# Varying a helical minibinder against a CopG family regulator

The surface covered by this binder combined a patch of strands with neighboring loops and helices, offering backbone groups, small hydrophobic side chains and scattered charges. It belonged to a CopG family transcriptional regulator from Nocardiaceae.

Target sequence: MSAEVVQLSSNGEEKSSGAAELGHDDTIVPSTVHLAVGVAHGLAQESKRTGRTHGEVVITAIEDVHSDLESLLFPGGKIGGSLFRARGVGGKPSEGKAEKKGVTVGLYADDWVIIDQLKDQFKARSRSHLIGTALKAHLGLDATTQTESD

Starting binder, 91 residues: SDMRELERYIRRDAIYYAKNNGGNYKPDRLFMRAMNAKSPEEMLRRFKEMHRYLQEEAKKRSSDEMQRVVMKILENLQEIMFMLEEQIKRQ

Co-folded model of the target and the binder:
Amino acid sequence: MSAEVVQLSSNGEEKSSGAAELGHDDTIVPSTVHLAVGVAHGLAQESKRTGRTHGEVVITAIEDVHSDLESLLFPGGKIGGSLFRARGVGGKPSEGKAEKKGVTVGLYADDWVIIDQLKDQFKARSRSHLIGTALKAHLGLDATTQTESD
Amino acid sequence: SDMRELERYIRRDAIYYAKNNGGNYKPDRLFMRAMNAKSPEEMLRRFKEMHRYLQEEAKKRSSDEMQRVVMKILENLQEIMFMLEEQIKRQ
Repeated sequence: MSAEVVQLSSNGEEKSSGAAELGHDDTIVPSTVHLAVGVAHGLAQESKRTGRTHGEVVITAIEDVHSDLESLLFPGGKIGGSLFRARGVGGKPSEGKAEKKGVTVGLYADDWVIIDQLKDQFKARSRSHLIGTALKAHLGLDATTQTESD
Repeated sequence: SDMRELERYIRRDAIYYAKNNGGNYKPDRLFMRAMNAKSPEEMLRRFKEMHRYLQEEAKKRSSDEMQRVVMKILENLQEIMFMLEEQIKRQ
């Protein structure tokens, strides 16, 4: 066996963990995100299927759909976003009908900075709007309500 | 997920956390204290206390594995809290 194969082996200290990142700000910052119930369910199922945390799924989703975020956030286009709040134009009439639930998302502080930058760049109304939109598109979900039994 | 499945995961992860984090069984103790509440409203209040405690635990520097374990507990705990909130609304 050549030394090349074993050069990355641990020397018994597990220094390749987050602590090996030289004491950067590597703490997880939990936050509550409010998602349409269908999107929250899809997140939970994907997390269970892959073994990833909610935060890991969220990052994956945002990276996957990043180039489409503006059109996904405002499918009919938008007005405002400079001096006035961004708002949708010509959207479907029932978009506000979906029931919401709170979901815990844990990310590094640096990841939240990037999410907040994307929120501001694309004029999303909130972290929840950005994250929910990315999850819906990434997971192929229809978050419009199917209010069964009622 | 049903309530029994969520309880099983939270307890498993809380015990695993304790064994790998200096014997800190407080997450499991807080969970069982909440499960022993006499009303859904008190149970929810106690779960909110546990959730706040674990949010602070998640911020402490620890291994990536322990941070993931704390986050999994928080995720499942939020689901239980949602189910309780819905139950209370319907009463």

The binder's fourth helix made most of the contacts, reaching from target Ile28 and Pro30 past Thr104 to Lys101. Every binding outcome here is a prediction drawn from a modeled structure, and neither was measured. Each mutant was built on and compared with the incumbent, the best design so far.

## Glu75→Leu

Binder Glu75, in helix 4, lay against target Thr53 and His54 and hydrogen-bonded to the His54 backbone. With leucine, computed binding went down. No reliable pose emerged, but leucine's inability to form that bond was a plausible cause.

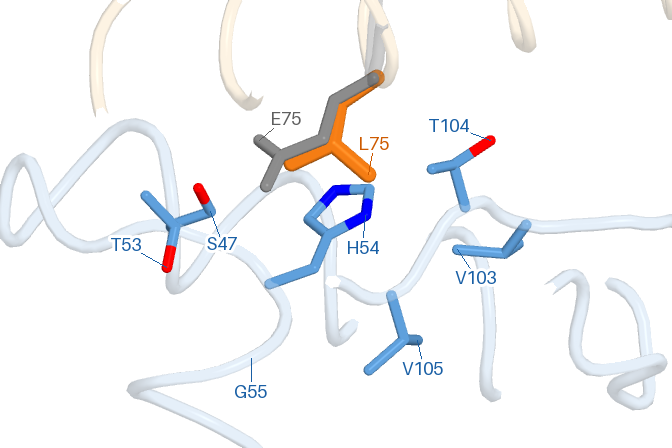
Binder Glu75→Leu, with the old side chain gray, the new one orange, and target residues, including Thr53 and His54, blue. Each close-up shows one of several predicted models, with close polar atoms joined by dashes; the description keeps to bonds found in a majority of the models.

## Glu79→Arg

One turn along, binder Glu79 formed a salt bridge with target Lys101. Arginine was predicted to diminish binding. Its placement was uncertain, though the reversal probably set two positive charges side by side.

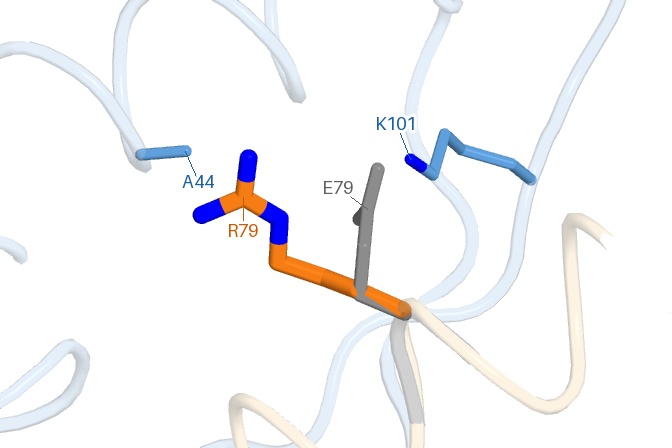
Glu79→Arg, overlaid on the incumbent's pose beside target Ala44 and Lys101.

## Met71→Phe

Met71 of the binder rested on target Ile28, Pro30 and Gly106. The phenylalanine mutant was predicted to bind more weakly, with no dependable pose. A rigid ring may have fitted poorly where flexible methionine could bend.

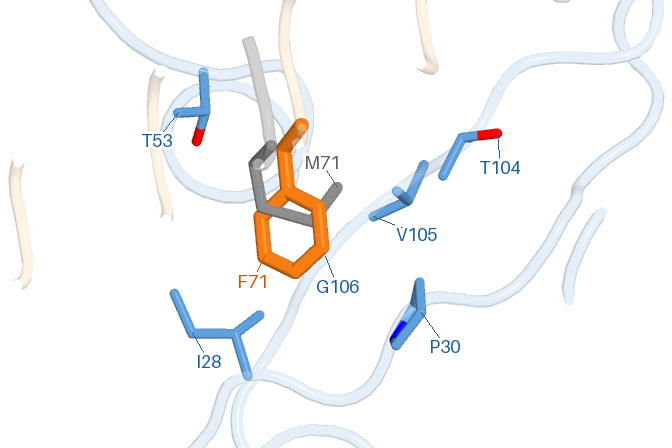
Met71→Phe among target Ile28, Pro30 and Gly106.

## Gln78→Arg

Binder Gln78 touched target Val103 and hydrogen-bonded to Thr104. Arginine was expected to reduce affinity. The geometry remained unresolved, but the longer side chain may have lacked room against the strand.

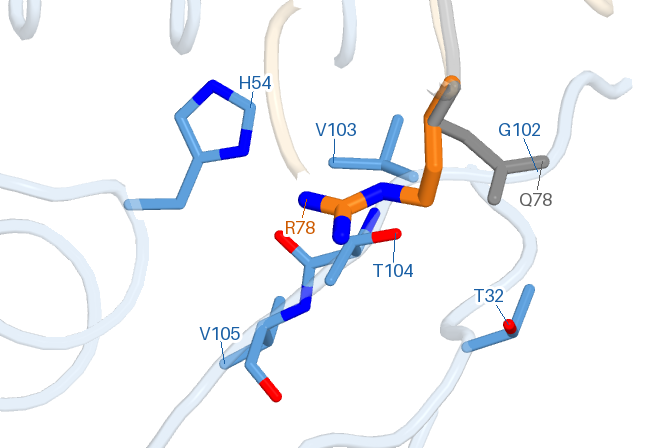
Gln78→Arg, overlaid near target Val103 and Thr104.

## Ala58→Ser and Arg68→Ala

Binder Ala58, in helix 3, grazed target Ile28 and Pro30. Binder Arg68 hydrogen-bonded to the target's Gly51 backbone, leaned on Thr53 and paired with Glu56. Together, the mutations lowered computed binding and left the pose in doubt. Losing arginine's contacts seemed the likelier cause, although neither change was tested alone.

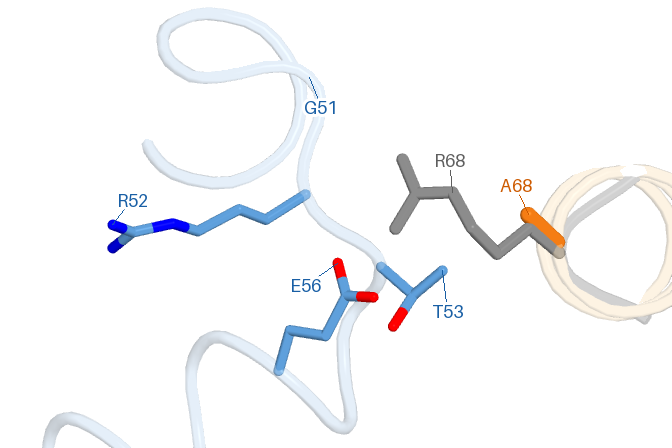
Arg68→Ala, overlaid near target Gly51, Thr53 and Glu56.

## Glu75→Tyr

Tyrosine replaced binder Glu75, the neighbor of target Thr53 and His54. Predicted binding weakened, and the model settled on no clear arrangement. Tyrosine can hydrogen-bond, but its ring perhaps held the hydroxyl too far out.

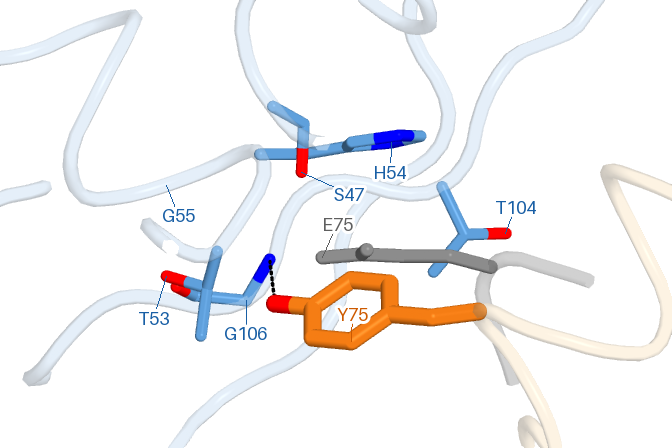
Glu75→Tyr beside target Thr53, His54 and Thr104.

## Glu5→Lys and Glu75→Phe

Binder Glu5, in helix 1, made a salt bridge with target Lys48, while binder Glu75 bonded to the target's His54 backbone. This pair was predicted to diminish binding. Without a trustworthy pose, charge repulsion and a bulky ring at a polar site both remained possible explanations.

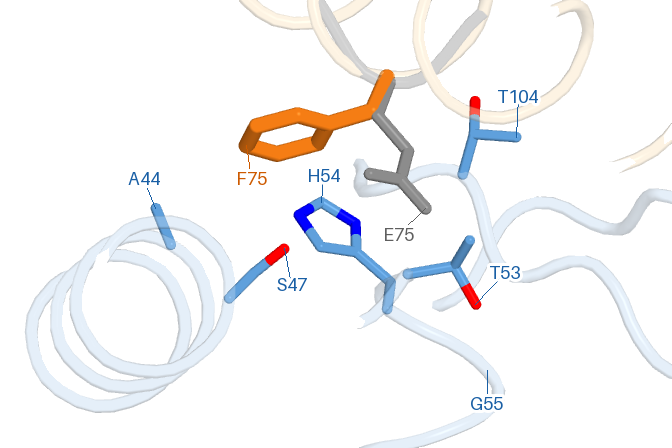
Glu75→Phe, overlaid near target Ser47, Thr53 and His54.

## Lys72→Leu

Binder Lys72 hydrogen-bonded to target Ser47 and the Arg52 backbone, and lay along Thr53. Computed binding hardly moved with leucine. The Thr53 contact survived, and new bonds from binder Gln67 to the backbone of target Asp26 and Ile28 may have offset those lost.

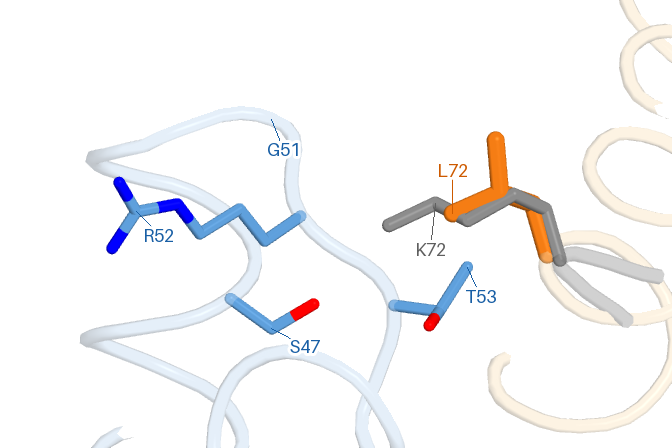
Lys72→Leu with target Ser47, Arg52 and Thr53.

## Lys59→Thr and Arg61→His

Binder Lys59, in helix 3, skimmed target Thr27, Ile28 and Pro30, while Arg61, in the following loop, brushed target His24 and Thr27. Expected affinity stayed about level, so the starting design remained the incumbent. Thr59 settled against target Thr27, His61 found no lasting partner, and binder Asp64 hydrogen-bonded to target Tyr108, apparently to little net effect.

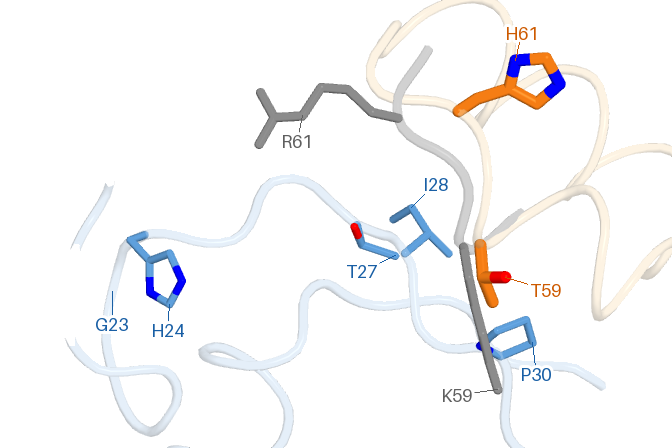
Lys59→Thr and Arg61→His near target His24, Thr27 and Pro30.

## Ala58→Ile

The methyl group of binder Ala58 scarcely reached target Ile28 and Pro30. The isoleucine mutant was predicted to bind far more tightly and became the incumbent. Ile58 nestled against both residues, probably filling a hydrophobic gap, and binder Gln67 gained hydrogen bonds to the backbone of target Asp26 and Ile28.

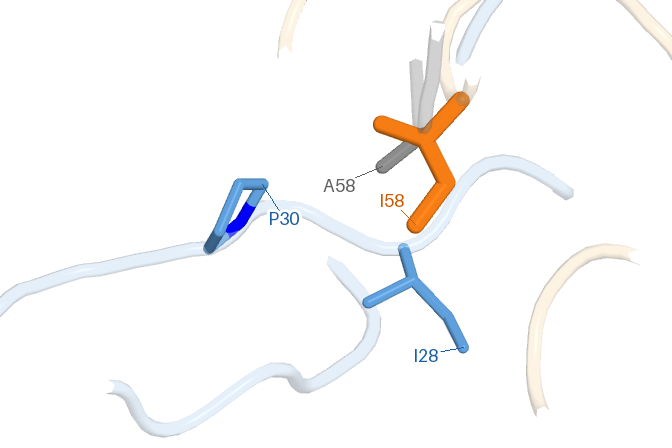
Ala58→Ile facing target Ile28 and Pro30.

## Gln78→Asp

In the new incumbent, Gln78 contacted target Gly102 and Val103 and hydrogen-bonded to Thr104. Computed binding went up sharply with aspartate, which was carried forward. Asp78 touched Val103 and bonded to both the backbone and side chain of Thr104, suggesting that a short hydrogen-bond acceptor suited this strand. Elsewhere, binder Lys89 gained a salt bridge with target Glu99.

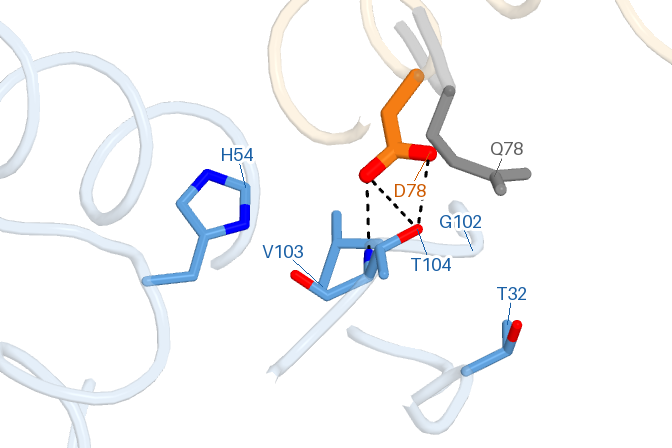
Gln78→Asp alongside target Gly102, Val103 and Thr104.

## Asp64→Lys and Glu75→Asn

Binder Asp64, early in helix 4, only brushed target Tyr108, while Glu75 still engaged target Thr53 and His54. The combination was expected to enhance affinity, and both mutations were kept. Lys64 made only glancing contacts. Asn75 stayed against His54 but hydrogen-bonded to the target's Thr104 backbone. A compact polar group may have suited this spot better than leucine or the rings, although the pairing left the credit uncertain.

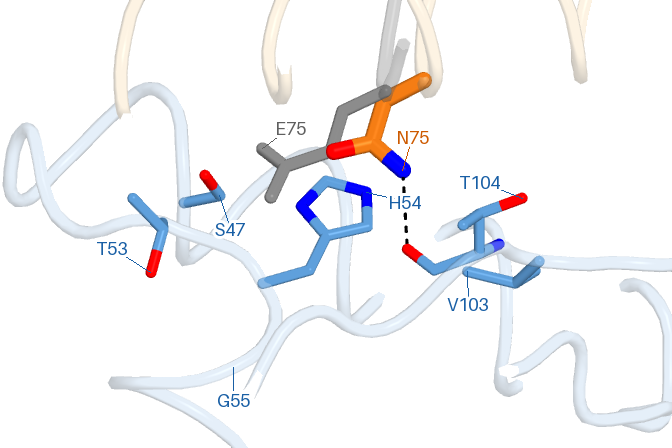
Glu75→Asn with target Thr53, His54 and Thr104.

## Phe82→Leu

The ring of binder Phe82 lay against target Val37 and Lys101. Leucine was predicted to diminish binding greatly. It retained only Lys101, and the binder shifted, separating its Gln55 from target Pro30. The larger ring had probably anchored this end of helix 4.

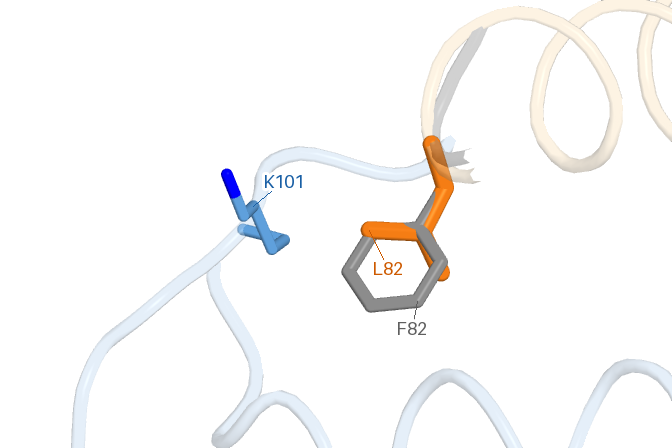
Phe82→Leu beside target Lys101, with the incumbent overlaid on the mutant's pose.

## Lys59→Leu

By now, binder Lys59 rested on target Thr27 and Pro30. With leucine, computed binding fell steeply. Leu59 kept only Pro30, and binder Ile58 lost its hold on target Ile28 and Pro30. The earlier, tolerated threonine had touched Thr27 and preceded Ile58, so the cost here may have reflected disturbed packing around that isoleucine.

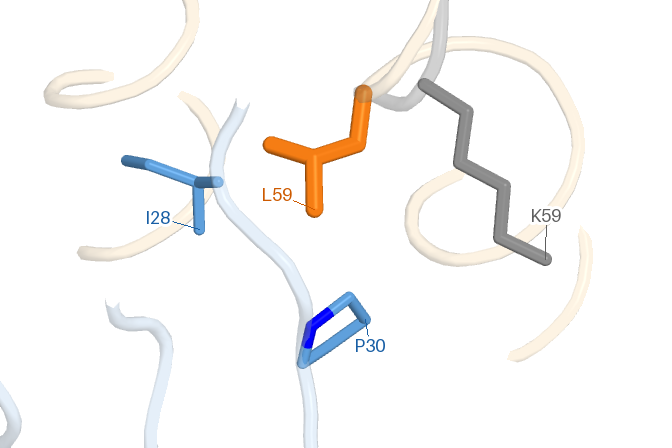
Lys59→Leu near target Ile28 and Pro30, with the incumbent overlaid on the mutant's pose.

## Gln55→Leu and Ile58→Leu

Both binder residues met target Pro30, and Ile58 also reached Ile28. The double mutant was predicted to bind more weakly. Both leucines touched Pro30, but Leu58 missed Ile28, the pose moved, and binder His51 and Asp78 lost packing against target Thr104. Isoleucine's branching may have mattered, though neither mutation was isolated.

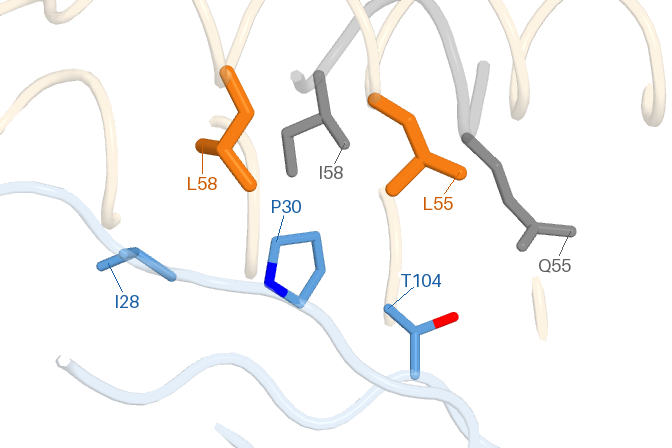
Gln55→Leu and Ile58→Leu with target Ile28, Pro30 and Thr104.

## Lys64→Ala

Binder Lys64 sat at the fringe of target Asp26 and Tyr108. Alanine left computed binding essentially unchanged, and the incumbent stood. Ala64 made no persistent contact. Lysine thus seemed dispensable, pointing to Asn75 for the earlier paired gain, although removing Asp64 could also have helped.

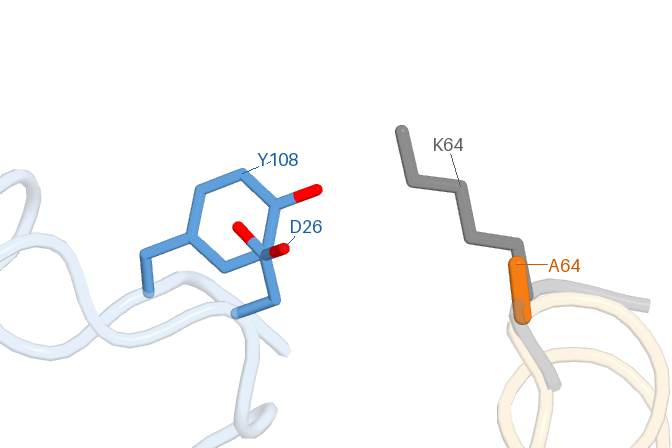
Lys64→Ala near target Asp26 and Tyr108.

## The design with Ala58→Ile, Asp64→Lys, Glu75→Asn and Gln78→Asp

The best design overall carried these four mutations. Its interface was modeled with confidence, and it was predicted to bind far more tightly than the start.

Final sequence: SDMRELERYIRRDAIYYAKNNGGNYKPDRLFMRAMNAKSPEEMLRRFKEMHRYLQEEIKKRSSKEMQRVVMKILNNLDEIMFMLEEQIKRQ

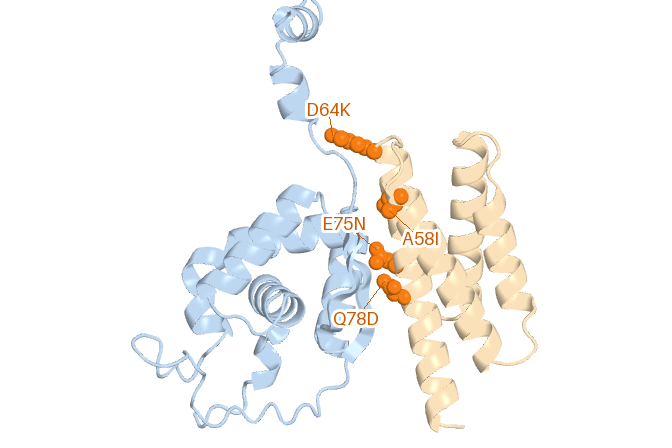
The final complex, with the target pale blue, the binder pale orange and side chains that differ from the start as orange spheres.

## What the target wanted

The predictions favored hydrophobic packing on either side of a polar center. On one side, binder Ile58 covered target Ile28 and Pro30, supported by binder Gln55 and Lys59. On the other, aromatic Phe82 met target Val37 and Lys101. Between them, the binder's short, polar Asn75 and Asp78 bonded to the target's Thr104 backbone, with binder His51 and flexible Met71 alongside. Binder Arg68 and Glu79 complemented the charges of target Glu56 and Lys101, while binder positions 64 and 72 tolerated the changes tried.

The predictions disfavored leucine or rings at binder position 75, arginine at 78 or 79, phenylalanine at 71, and leucine at 59 or 82. Added hydrophobic bulk appeared useful where it filled a nonpolar gap, whereas the target's central strand called for compact hydrogen-bonding partners.